# Designing a minibinder against ribosomal protein uS8

How does a small protein hold on to a surface where a little exposed hydrocarbon lies among polar and positively charged side chains? It has to cover the nonpolar patch while giving partners to the polar groups that it cuts off from water. That is the problem posed by this site on bacterial uS8, a protein of the small ribosomal subunit. The structures and binding effects described here may be plausible, but all are computed and none is measured.

Target sequence: MDKVANLLISIKNAYRSSKTPILVKTSKYKLEILKILKKYKYIIDFKKVEDSNVEIVLDTENRIDMPIKRDSKPGRRLYIRSKDIYLPRKGIIILSTSKGLKESREAKKEKIGGEKLFSIIE

Starting binder: SRYLVKRVFKFLKKLFPKYSDKDIRKTAASVSDVIEILGPEGGVSDYREFILTAFQNFGIEISDKEMNEILDFVKKLLQ

Folding the sequences together gives this model.
């Protein structure tokens, strides 16, 4: 199963149905994504719980959707050099880099490129 | 996309005529999210799981036969 797709669909389904908190099987990669989503306030909080699960608290009172564009997929990877990174006026772009997951502004400041995983379009 | 949501809505409306347009639209939006995010490389079991969850979230009962019809529709959309 595509771990990025699994996490993103779980969050979007929960927002559309105003369900919070939600429980998702965790991985190191999913936890890195959740850290960025929390930093940019797309989720309120998350914490690891028993049986390799993470509990995710969503801001369902203020958000009805998390509008996501999935850029890189297992069968079609999209890589971007640091000098070609554009900074969105609104929203975020998540890159997978050799130094871990980075939002586009952080990656450009650090002059590091990577795989463009997904973006949230505001 | 808006086009995809319209295609999914029309299909689900035919399959579930007794449910309100409002509930079918919400369900169609969720199913469209699944299609856009999983894409053609998504597994059948993942599609089934997330589509079932979408229907459960909006209180629409779905049989195995109806689920299989939806999965066939999705397969054709992705070709």
């Amino acid at each position: 199963m595509d771990k990025v797709a699994n996490l993103l669909i779980s969050i979007k389904n929960a927002y559309r149905s105003s369900k919070t908190p939600i429980l998702v099987k965790t991985s190191k990669y999913k936890l890195e994504i959740l850290k960025i989503l929390k930093k940019y306030k797309y989720i309120i909080d998350f914490k690891k719980v028993e049986d390799s699960n993470v509990e995710i608290v969503l801001d369902t009172e203020n958000r009805i959707d998390m509008p996501i564009k999935r850029d890189s997929k297992p069968g079609r990877r999209l890589y971007i050099r640091s000098k070609d990174i554009y900074l969105p006026r609104k929203g975020i772009i998540i890159l997978s880099t050799s130094k871990g997951l980075k939002e586009s502004r952080e990656a450009k400041k650090e002059k590091i490129g990577g795989e463009k995983l997904f973006s949230i379009i505001e | 996309s808006r086009y995809l949501v319209k295609r999914v809505f029309k299909f689900l409306k035919k399959l579930f005529p007794k449910y309100s347009d409002k509930d079918i639209r919400k369900t169609a939006a969720s199913v469209s999210d699944v299609i856009e995010i999983l894409g053609p490389e998504g597994g059948v079991s993942d599609y089934r799981e997330f589509i079932l969850t979408a229907f459960q979230n909006f209180g629409i009962e779905i049989s195995d036969k109806e689920m299989n019809e939806i999965l066939d529709f999705v397969k054709k959309l992705l070709q």

At the start, binder I37 and L38 on helix 2 and F50 on helix 3 gather around target I9. Binder D33 forms salt bridges with target K12 and R16, while binder N57 and F58 meet the region around target S17. Each design below is made from the running best and compared with it.

## Helix 2 and the loop after it

Q: Design 1 combines I37→V in binder helix 2 with E49→H in helix 3. What happens?

A: Predicted binding is about the same, so the starting design stays the running best. Valine, one carbon smaller than isoleucine, still rests on target A5 and I9 but exchanges target K12 for R70. Binder E49 only grazes target M1, and histidine finds no lasting partner. Binder E41 also loses its hydrogen bond to the backbone of target G75. The main nonpolar contacts survive, which may explain the tolerance.

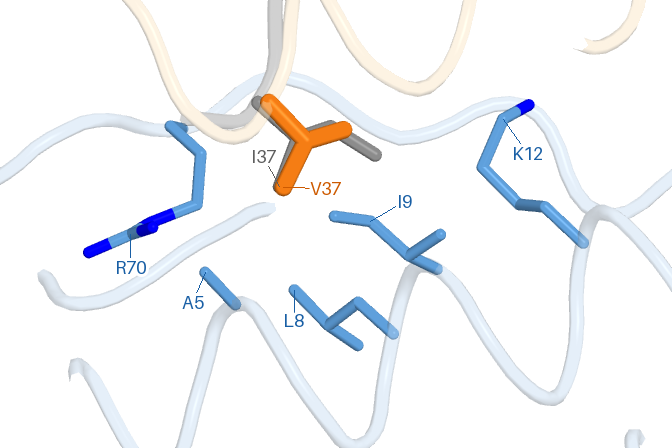
Binder I37→V beside target A5, I9, K12 and R70, with the old side chain in gray, the new one in orange and target residues in blue. Each close-up shows one of several predicted models, with close polar atoms joined by dashes; the description keeps to bonds found in a majority of the models.

Q: How does design 2 fare, with V34→D and E36→K in binder helix 2?

A: Its predicted binding is far weaker. Originally, binder V34 brushes target I9 and binder E36 brushes target K73. The variant cannot be placed reliably, so its contacts are unknown. A carboxylate beside nonpolar I9 could be costly, but the charge reversal at binder position 36 may also contribute.

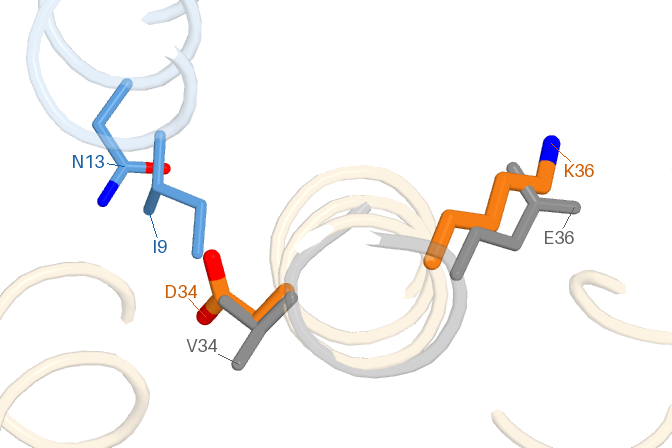
Binder V34→D and E36→K, overlaid on the earlier pose near target I9 and N13.

Q: Design 3 carries only S30→D, in binder helix 2. What does the added charge do?

A: It leaves predicted binding essentially unchanged. Serine lightly touches target N13 and R16, whereas aspartate forms a salt bridge with R16. The binder shifts: its I37 and L38 backbones hydrogen-bond to target R70, and its I37 leaves target K12 and meets I68. Binder D33 moves away from the like charge of target D65 but loses its own bridge to R16. Gains and losses appear to cancel.

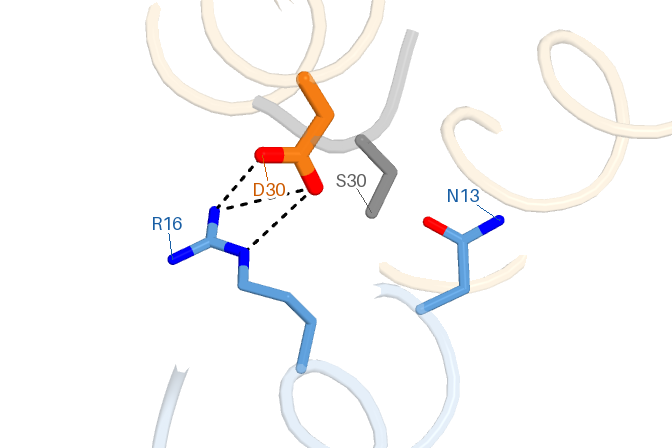
Binder S30→D with target N13 and R16.

Q: What about S30→Y at the same binder position, in design 4?

A: Binding is predicted to be weaker. No dependable arrangement emerges to show what replaces serine's light contacts with target N13 and R16. One possibility is that the large ring fits poorly where the smaller serine and aspartate are accommodated.

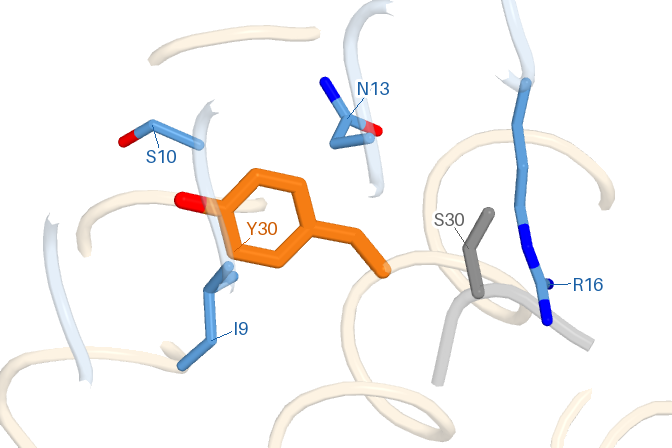
Binder S30→Y with target I9, S10, N13 and R16.

Q: Design 5 makes the mutation E41→A in the binder loop after helix 2. What follows?

A: Predicted binding holds steady. Glutamate lies against target G75 and hydrogen-bonds to its backbone, while alanine just reaches target P74. The lost bond seems to be worth little, perhaps because water can replace it.

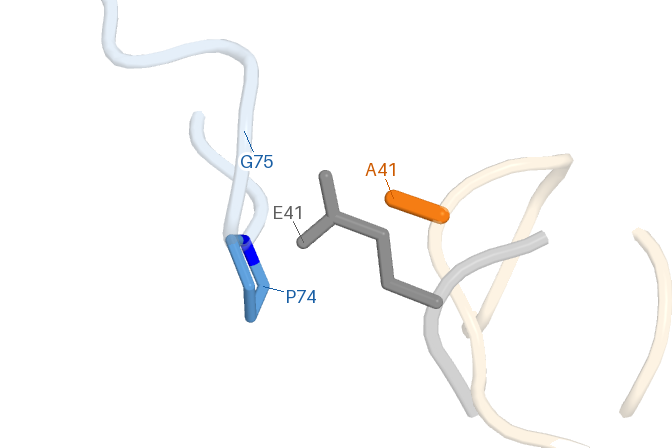
Binder E41→A near target P74 and G75.

Q: How does E41→S in that loop compare, in design 6?

A: There is again no real change in predicted binding. Serine also gives up the contacts with target G75 and only skims P74. Its hydroxyl brings no evident advantage, and neither loop mutation is kept.

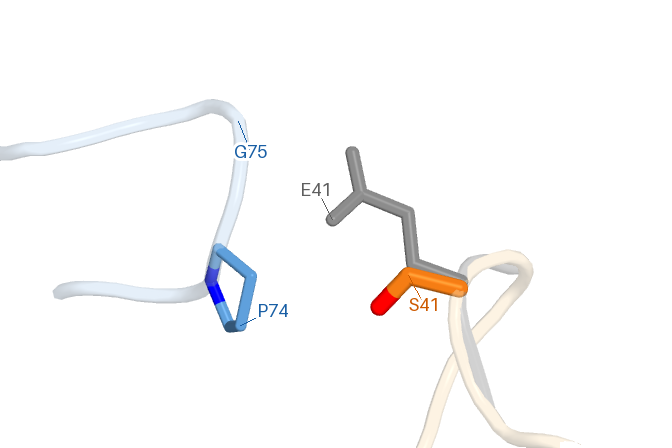
Binder E41→S near target P74 and G75.

## Helix 3 and neighboring contacts

Q: Design 7 pairs D33→E in binder helix 2 with F58→Y in helix 3. What is the effect?

A: Predicted binding becomes much weaker. In the running best, binder D33 bridges to target K12 and R16, and binder F58 lies against target R16 and S17. The variant has no trustworthy bound structure. A longer acid might misalign the salt bridges, or the added hydroxyl might fit badly. Even chemically conservative mutations can matter, although their shares cannot be separated here.

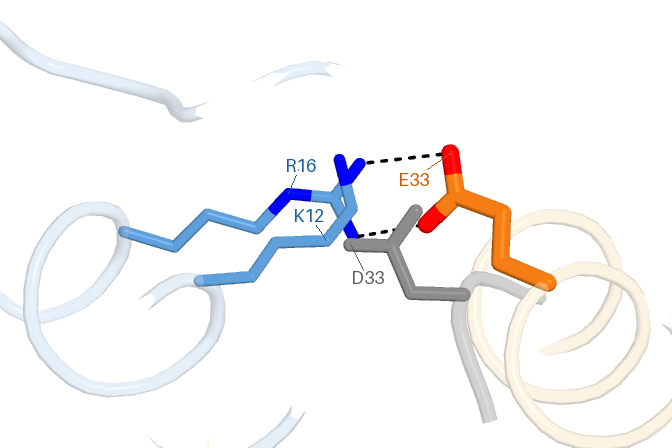
Binder D33→E with target K12 and R16.

Q: What comes of E49→K and F50→M, both in binder helix 3, in design 8?

A: The pair gives weaker predicted binding. Binder E49 has only a glancing contact with target M1, whereas binder F50 covers target N6 and I9. The new contacts are uncertain. Flexible methionine may cover that spot less well than a flat ring, and lysine adds positive charge toward an already basic target.

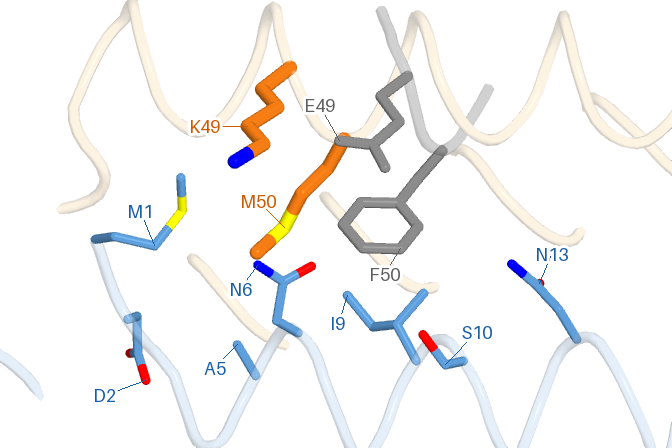
Binder F50→M and E49→K with target residues including M1, N6 and I9.

Q: Design 9 joins F50→M to the binder loop mutation E41→F. How does it do?

A: Modelled binding is weaker here too, with no clear docking position. Both the bond from binder E41 to target G75 and the ring over target N6 and I9 are removed. Suspicion falls on methionine, which designs 8 and 9 share, but it never appears alone, and a bulky loop residue could carry its own cost.

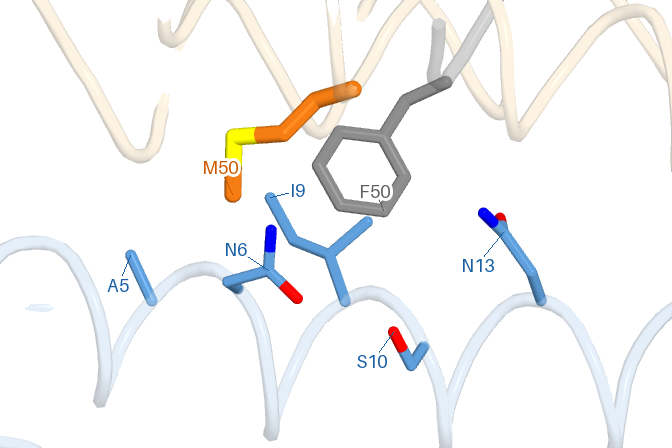
Binder F50→M with target A5, N6, I9, S10 and N13.

## Along the target helix from A5 to S17

Q: In design 10, binder helix 2 receives S30→Q and I37→A. What is the result?

A: Far weaker binding is predicted, and the binder's placement is unresolved. Binder I37 normally spans target A5, I9 and K12, and alanine is probably too short to fill that space. Glutamine also adds length where binder S30 only just meets target N13 and R16, so either mutation could be responsible.

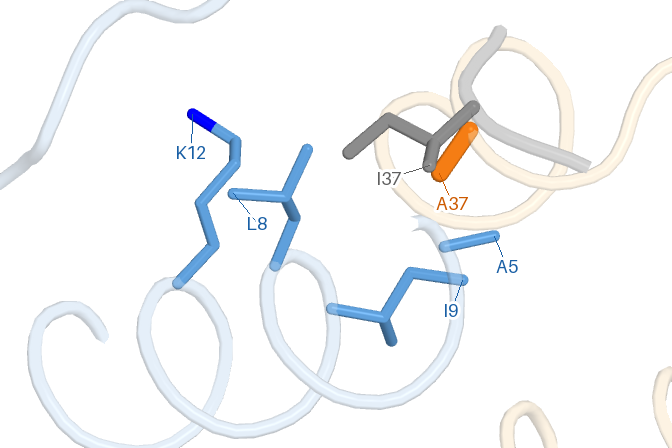
Binder I37→A, overlaid on the earlier pose with target A5, L8, I9 and K12.

Q: Design 11 has S30→K in binder helix 2 and G39→A in the following loop. What changes?

A: Predicted binding is much weaker, without a reliable model of the complex. Lysine would bring positive charge close to target R16, which the original serine touches lightly. Binder G39 hardly meets target K73, but glycine allows backbone turns that alanine resists. Repulsion and loop strain are both plausible.

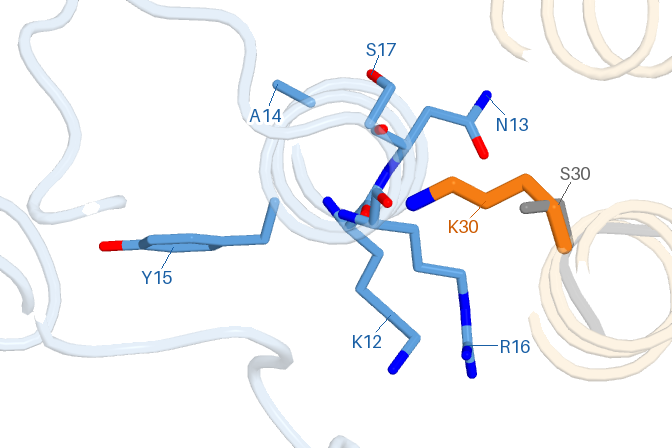
Binder S30→K, overlaid on the earlier pose beside target K12 through S17.

Q: What happens in design 12, where I37→V accompanies N57→K in binder helix 3?

A: This combination is predicted to bind far more weakly. Binder N57 hydrogen-bonds to target S17 and lies against target K19, so lysine could forfeit the bond and meet a like charge, though the variant's contacts cannot be established. Because valine keeps its hold on target A5 and I9 in design 1, N57→K is the likelier cause.

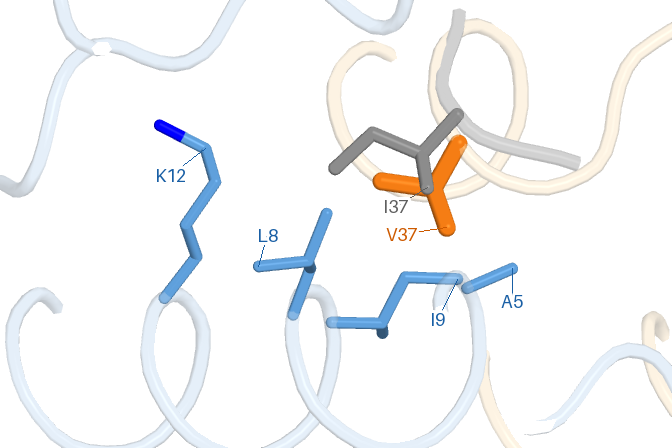
Binder I37→V, overlaid on the earlier pose with target A5, L8, I9 and K12.

Q: Design 13 introduces K26→R in binder helix 2 and F50→H in helix 3. How does it compare?

A: Predicted binding is far stronger, and this becomes the running best. Histidine keeps a flat ring against target N6 and I9 and adds a hydrogen bond to N6, which phenylalanine cannot make. Binder R26 grazes target R16, where lysine has no steady contact.

Elsewhere, binder V34 settles against target I9, and the backbone of binder I37 bonds to target R70. Binder E41 trades its bond to target G75 for contact with P74, and binder D46 leaves target M1. A polar ring seems well matched to this partly polar spot, but the gain belongs to the pair of mutations, and both are carried forward.

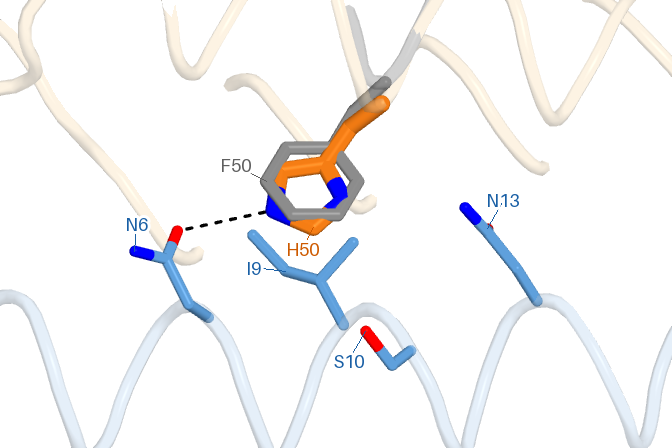
Binder F50→H with target N6, I9, S10 and N13.

Q: Design 14 adds F58→S in binder helix 3 to the new running best. What does that do?

A: It makes predicted binding weaker. Phenylalanine lies against target R16 and S17, while serine holds no lasting contact. Binder S30 gains a hydrogen bond to target R16, and binder D33 is no longer near target D65, but these changes apparently do not repay the loss of the ring's broad surface. F58 stays.

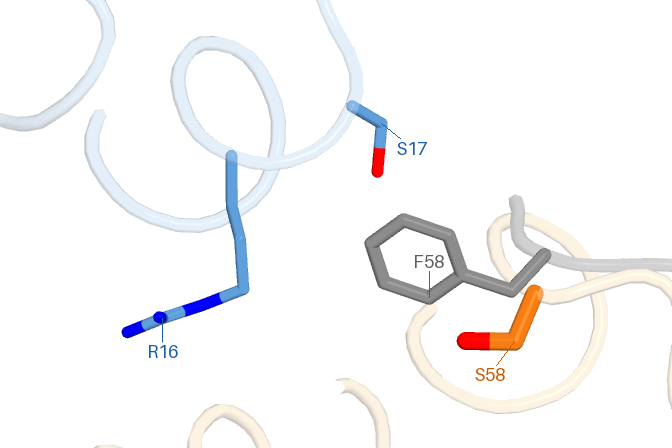
Binder F58→S with target R16 and S17.

## Around target N6 and I9

Q: How do L38→R in binder helix 2 and D46→E in helix 3 affect design 15?

A: Computed binding is far weaker, and neither is kept. Like leucine, arginine touches target I9. It also lies against target D2, hydrogen-bonds to the D2 backbone and to N6, and bonds through its own backbone to target R70. Binder E46 retains the bond that D46 makes to target N6, without the close approach to negative D2. These contacts look favorable and do not explain the result. The cost of partly burying arginine's charge is one possibility.

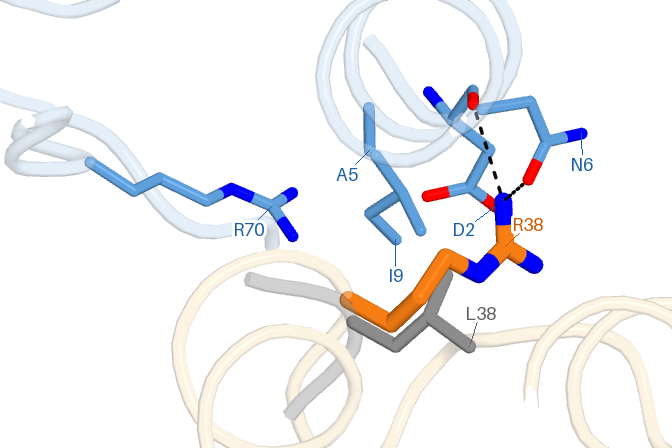
Binder L38→R with target D2, A5, N6, I9 and R70.

Q: Design 16 carries V34→T in binder helix 2. What is the outcome?

A: Predicted binding is stronger, making this the running best. Threonine has valine's branched shape, with a hydroxyl in place of one methyl, and both rest against target I9. The contacts therefore leave the gain unexplained. A neutral hydroxyl may suit the border of the nonpolar patch in a way that the charged aspartate of design 2 may not.

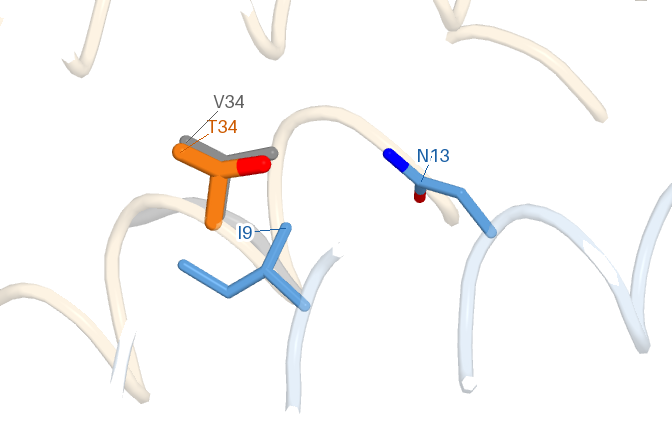
Binder V34→T with target I9 and N13.

## The whole interface

The overall best is design 16, which carries K26→R, V34→T and F50→H. Its predicted binding is far stronger than that of the starting binder, and its interface is modelled with confidence.

Final binder: SRYLVKRVFKFLKKLFPKYSDKDIRRTAASVSDTIEILGPEGGVSDYREHILTAFQNFGIEISDKEMNEILDFVKKLLQ

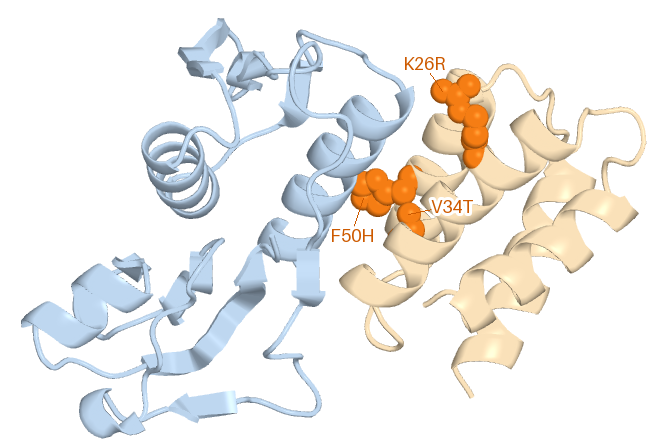
The final complex, with the target in pale blue, the binder in pale orange and side chains that differ from the start as orange spheres.

## What this target wants from a binder

The predictions favor uncharged cover for target I9. Binder I37 and L38 supply aliphatic side chains while their backbones hydrogen-bond to target R70, and small, branched threonine is preferred to valine at binder position 34. At position 50, the favored design has a ring that also hydrogen-bonds to target N6, although histidine's benefit is seen only together with binder R26. Binder D46 bonds to N6 as well.

Farther along the target helix, the predictions favor keeping a short acid at binder position 33 for target K12 and R16, an amide at 57 for target S17, and an aromatic ring at 58 against target R16 and S17. Binder position 41 accepts small side chains, and position 30 accepts serine or aspartate.

Single mutations argue against a bulky ring at binder position 30 and against removing the ring at 58. Paired mutations suggest, less certainly, avoiding charge at 34 or 38, lysine at 30 or 57, alanine at 37 and methionine at 50. An extra salt bridge or hydrogen bond is no guarantee of stronger predicted binding: the favored designs add polar groups while preserving the shapes that cover the target.